# Side-chain swaps in a nanobody against a Clostridium botulinum flavodoxin family protein

The target, a flavodoxin family protein from Clostridium botulinum: MDGRNLLIKKIVALTGGPRKSGNSNCMAYSFVAVAQNNGFDVTRFDTAFMHIRVCHACNQCFSKEKACIFDDNFNKIVQNLLDADLIVIVFPVYWYIFPEQLKAAIDKMYSFFVAGKDFSGKQCVLIACREEKTTDTFTGVKFAYEKIIELMNCQSIVKF

The starting binder, a nanobody (VHH) of 120 residues: QVQLQESGGGLVQPGGSLRLSCAASGSISSIPVIGWYRQDPGKGRELVALILNSGNTDYAGSVKGRFTISRDNAKNTVYLEMSSLKPEDTAVYYCNALKNIDRYIMAFFWGQGTQVTVSS

The site on the target includes a strand from Cys124 to Cys129, helical residues from Asn23 to Asn37 and from Phe138 to Glu146, and a loop from Ser156 to Phe160. The nanobody's variable loops are CDR1, CDR2 and CDR3, and numbering is sequential along each chain, with no antibody scheme applied.

All structures and binding effects here come from prediction, not from laboratory measurement. Each mutant is made from the best design so far, called the baseline, and compared with it.

## Asn96Asp + Tyr104Arg

Problem: The starting nanobody has no reliable placement on the target, so its contacts are unknown. What happens when two neutral CDR3 residues become charged?

Solution: Computed binding goes down, and both swaps are dropped. The placement remains uncertain, leaving no contacts to explain why.

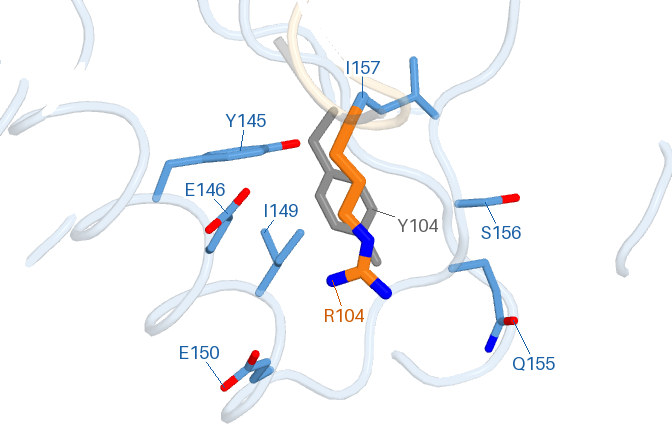
Tyr104Arg, with the old side chain in gray, the new one in orange, and target residues including Tyr145, Glu146 and Ser156 in blue. These views use one predicted model apiece and draw its polar contacts as dashes; only those that persist from model to model count as bonds in the text.

## Ala107Thr

Problem: Ala107 in CDR3 also has no dependable contacts. What does a slightly larger side chain with a hydroxyl do?

Solution: This mutant ranks far better and becomes the baseline. The nanobody now has a well-defined position, with Thr107 hydrogen bonding to the backbone of target Ala128 and resting against target Phe138. The hydroxyl probably anchors CDR3 to the strand.

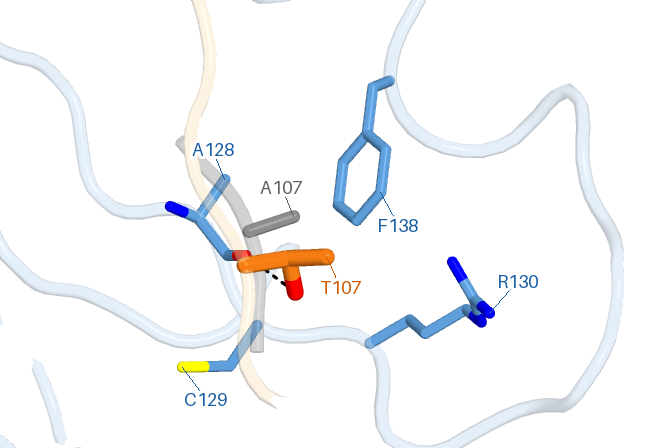
Ala107Thr beside target Ala128, Cys129, Arg130 and Phe138.

## Asn53Arg

Problem: Asn53 in CDR2 makes no consistent contact with the target. Does a long, positive arginine change anything?

Solution: The swap is predicted to be harmless but no real help, so the baseline stays. Arg53 only grazes target Lys159, and binder Asp102 stops packing against target Lys142. Position 53 seems too peripheral to matter much.

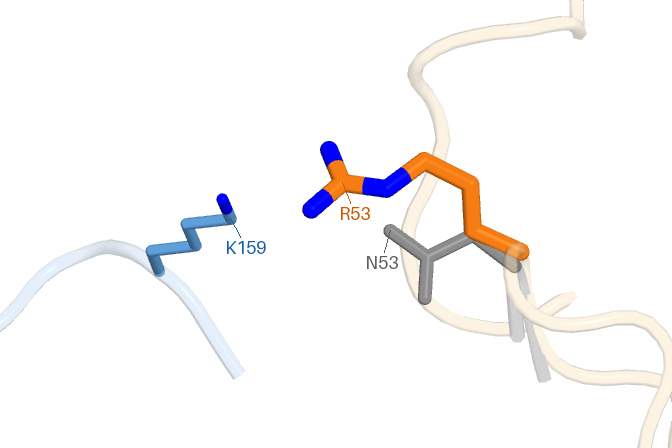
Asn53Arg with target Lys159.

## Thr107Ile

Problem: Thr107 bonds to the backbone of target Ala128 and touches target Phe138. How does isoleucine, similarly branched but nonpolar, compare?

Solution: Computed binding goes down sharply, and Thr107 stays. The nanobody can no longer be placed reliably. Since alanine gives the same uncertainty, the hydroxyl is probably what counts.

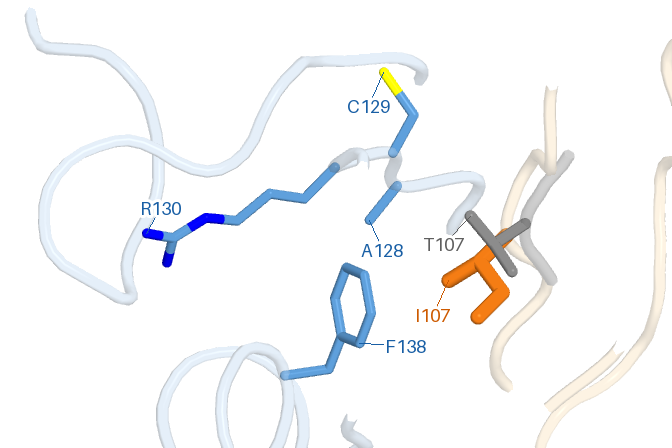
Thr107Ile beside target Ala128, Cys129, Arg130 and Phe138.

## Met106Ile

Problem: Met106 in CDR3 lies against target Val125, Ile127 and Phe160, while its backbone pairs with target Leu126 and Ala128. What if the side chain is branched?

Solution: The mutant ranks about the same and is not carried forward. Ile106 keeps those contacts and adds target Val158, while contacts along the target helix from Cys26 to Asn37 reshuffle. In this baseline, either hydrophobic side chain appears to support the backbone pairing.

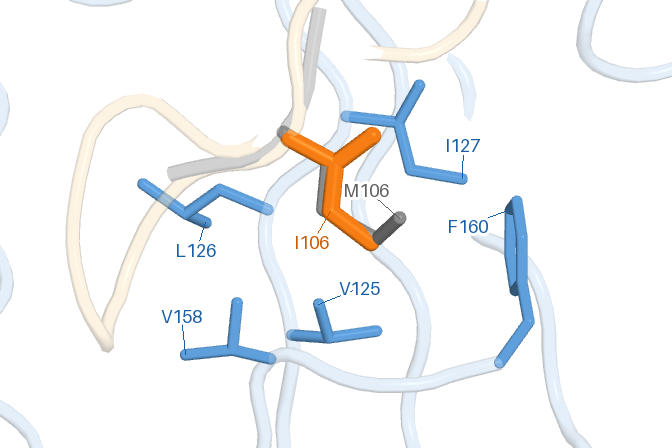
Met106Ile among target Val125, Leu126, Ile127, Val158 and Phe160.

## Phe108His

Problem: Phe108 in CDR3 presses against target Met27, Ile127 and Cys129. How does a smaller, more polar ring fare?

Solution: It underperforms badly in silico and is discarded. The complex loses its defined arrangement, perhaps because histidine's polar nitrogens are poorly satisfied in this greasy patch.

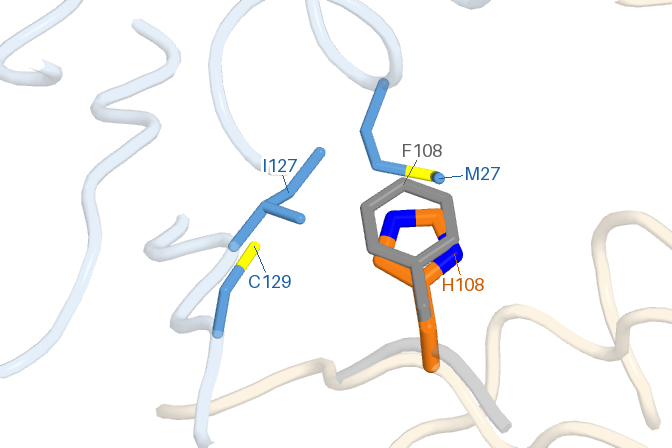
Phe108His with target Met27, Ile127 and Cys129.

## Leu52Phe

Problem: Leu52 in CDR2 touches Val34 on a target helix. What does a larger, aromatic side chain do there?

Solution: The mutant is predicted to bind far worse, so leucine stays. No trustworthy placement emerges. One possibility is that the rigid ring cannot fit against the helix as leucine does.

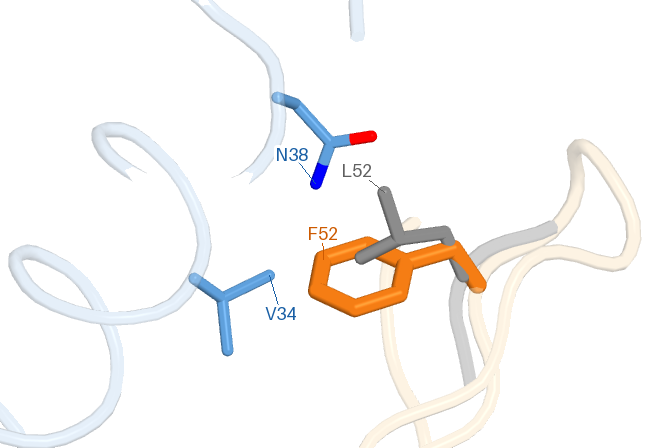
Leu52Phe near target Val34 and Asn38.

## Phe108Gly

Problem: What happens if Phe108, which contacts target Met27, Ile127 and Cys129, loses its side chain altogether?

Solution: Computed binding goes up, and Gly108 joins Thr107 in the baseline. Glycine hardly reaches target Met27, but binder Val33 now meets target Ser30 and Val34, and binder Tyr37 meets target Cys26. Binder Pro32, Leu47 and Leu50 give up some contacts.

Removing the ring may let the nanobody settle differently against the helix. Histidine, by contrast, keeps most of the bulk and adds polarity.

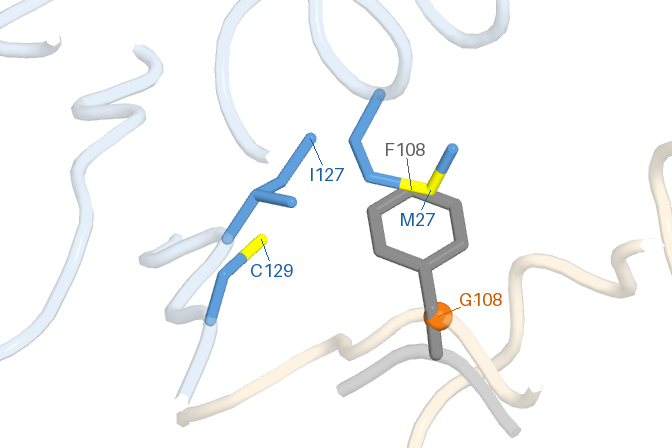
Phe108Gly with target Met27, Ile127 and Cys129.

## Leu52Gly + Asp102Gln

Problem: Leu52 now touches target Val34 and Asn37, and Asp102 in CDR3 forms a salt bridge with target Lys142. What follows from removing the first side chain and making the second a neutral amide?

Solution: The pair ranks far worse and is dropped. Gly52 has no lasting contact, Gln102 lies against target Lys142 without a salt bridge, and packing on target Tyr29 and Ser30 thins. Lost helix coverage is a plausible cause, though this mutant cannot separate the two swaps.

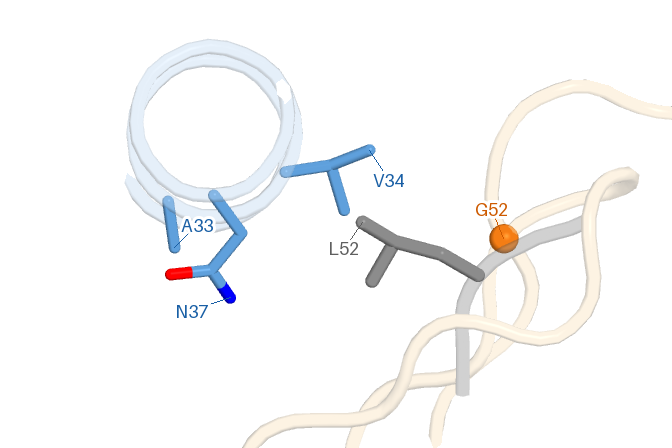
Leu52Gly beside target Ala33, Val34 and Asn37.

## Asn96Leu

Problem: Asn96 in CDR3 sits against target Met27. How does a nonpolar residue of similar size compare?

Solution: The swap is predicted to be harmful, and Asn96 stays. Leu96 still touches target Met27. Elsewhere, packing is lost at target Tyr29 and Ser30 and gained at target Val34, Asn37 and Lys142, a trade that does not clearly explain the decline.

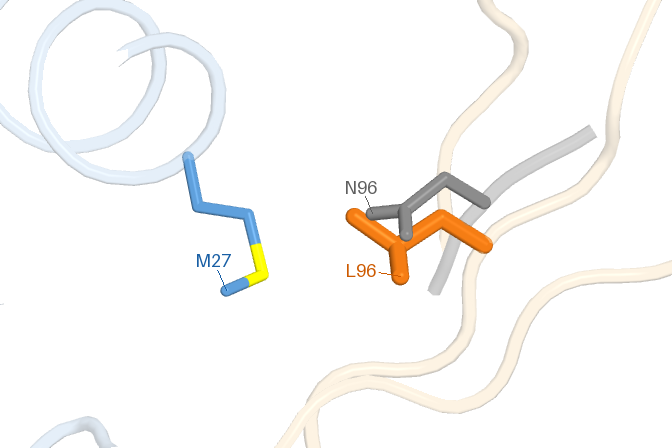
Asn96Leu with target Met27.

## Ile101Pro

Problem: Ile101 in CDR3 leans on target Phe138. What does a backbone-constraining proline do here?

Solution: Computed binding goes down steeply, so the baseline is unchanged. The nanobody's position becomes uncertain. Proline may distort the loop, remove useful hydrophobic contact, or both.

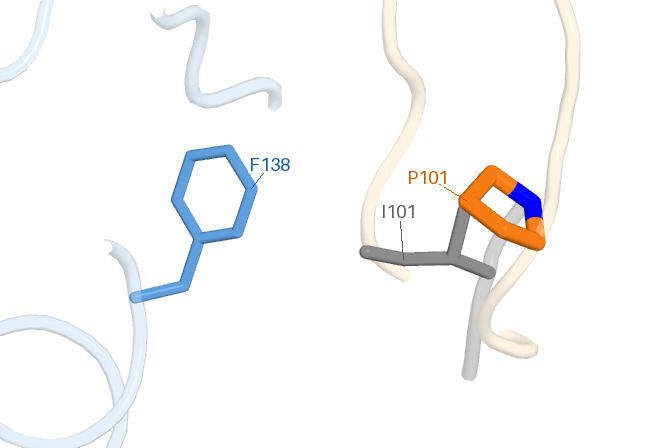
Ile101Pro with target Phe138.

## Arg103Asn

Problem: Arg103 in CDR3 hydrogen bonds to target Ser156. Does a shorter, neutral side chain make a difference?

Solution: Predicted binding is essentially level, and the baseline keeps arginine. Asn103 holds target Ser156 through a backbone hydrogen bond, and binder Pro32 picks up target Phe160. Arginine's length and charge seem dispensable.

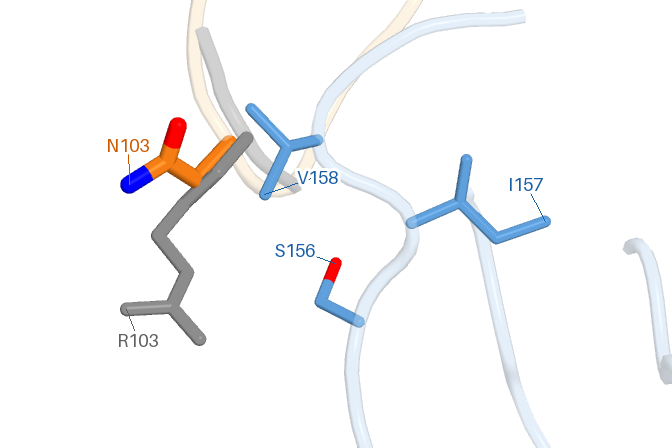
Arg103Asn near target Ser156, Ile157 and Val158.

## Asp102Gln + Met106Ile

Problem: Asp102 pairs its charge with target Lys142. Met106 now touches target Phe31 and Ile127 and retains its backbone bonds to the strand. What if both change?

Solution: Together they underperform severely in silico, and neither is kept. There is no dependable complex to inspect. Met106Ile alone is harmless in the earlier Phe108 baseline, so the cause could be Gln102, the combination, or the altered surroundings of position 106.

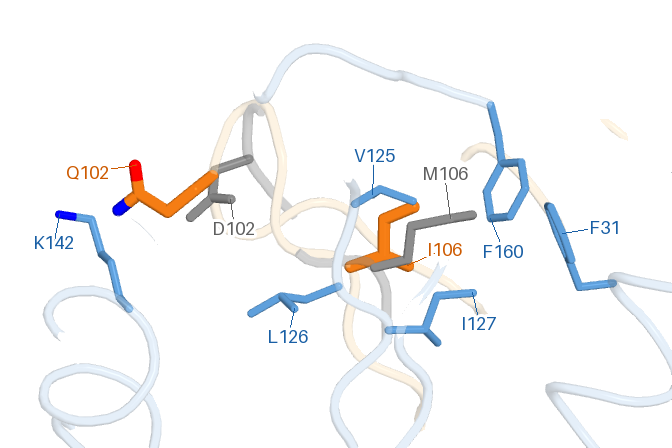
Asp102Gln + Met106Ile with target Phe31, Val125, Leu126, Ile127, Lys142 and Phe160.

## Asp58Tyr + Tyr104Leu

Problem: Asp58 in CDR2 hydrogen bonds to target Tyr29. Tyr104 in CDR3 pairs its backbone with target Leu126 and touches target Lys142, Tyr145, Glu146, Ile149 and Ser156. What comes of adding one ring and removing another?

Solution: The mutant is predicted to bind far worse and is set aside. Tyr58 touches target Ala33 in place of the old hydrogen bond. Leu104 retains only target Lys142 and Glu146, and packing on target Tyr29 and Ser30 recedes. Either swap could be responsible.

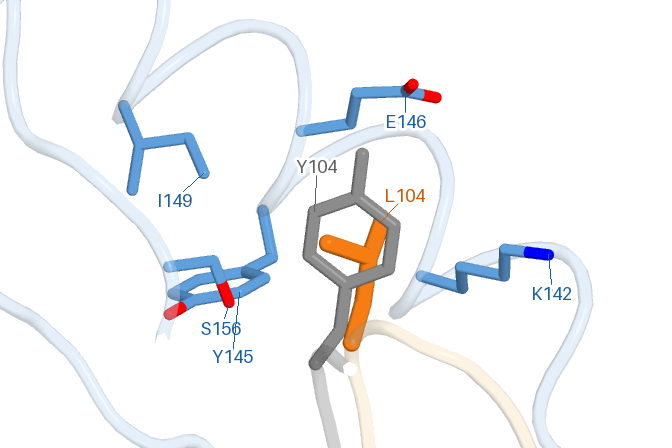
Tyr104Leu among target Lys142, Tyr145, Glu146, Ile149 and Ser156.

## Pro32Ile + Asp102Gln

Problem: Pro32 in CDR1 just brushes target Val34, while Asp102 has its salt bridge to target Lys142. How do isoleucine and glutamine fare in their places?

Solution: This pair outperforms the baseline in silico and replaces it. Ile32 packs against target Val34, and Gln102 both touches and hydrogen bonds to target Lys142. Binder Tyr104 gains packing on target Leu126, while binder Thr107 loses target Phe138.

Because both other mutants containing Asp102Gln rank far worse, fuller hydrophobic contact from Ile32 is a tempting explanation. Neither swap is tested alone, however, so the credit belongs to the pair.

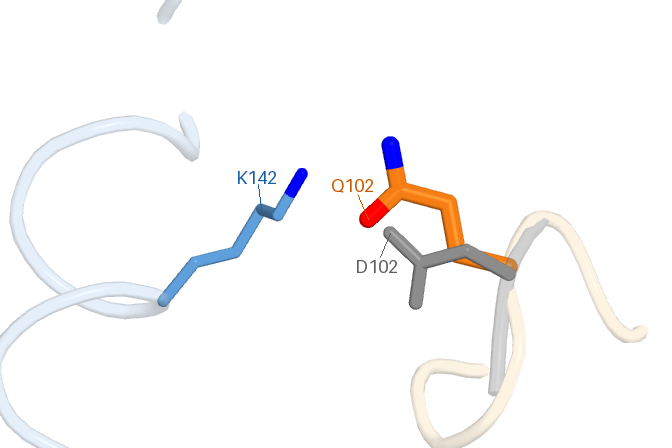
Asp102Gln with target Lys142.

## The final design: Pro32Ile + Asp102Gln + Ala107Thr + Phe108Gly

The best design overall ranks far better than the start and has a confidently predicted interface.

Its sequence: QVQLQESGGGLVQPGGSLRLSCAASGSISSIIVIGWYRQDPGKGRELVALILNSGNTDYAGSVKGRFTISRDNAKNTVYLEMSSLKPEDTAVYYCNALKNIQRYIMTGFWGQGTQVTVSS

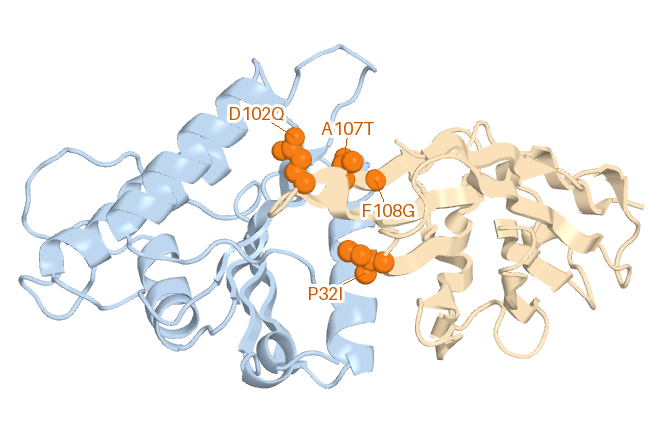
The final complex, with the target in pale blue, the binder in pale orange, and side chains that differ from the start as orange spheres.

## What this target wants from a binder

The predictions favor a CDR3 that runs along the target strand, with binder Tyr104 and Met106 making backbone hydrogen bonds and the small, polar Thr107 bonding to target Ala128. Hydrophobic and aromatic side chains surround this pairing: binder Met106 on target Phe31, Val125 and Ile127, binder Ile101 on target Phe138, and binder Tyr104 on target Tyr145. Binder position 102 offers target Lys142 a polar partner, although glutamine comes out ahead only alongside Ile32.

Along the target helix, the favored design places aliphatic Ile32, Val33 and Leu52 against target Val34, keeps Asn96 against target Met27, and has glycine at 108. Binder Leu47 and Leu50 cover target Tyr29, while framework Tyr37 and Trp110 add hydrogen bonds.

The predictions argue against alanine or isoleucine at binder position 107, histidine at 108, proline at 101, phenylalanine at 52 and leucine at 96. Stripping Leu52 to glycine or replacing Tyr104 also looks risky, though that evidence comes only from paired swaps.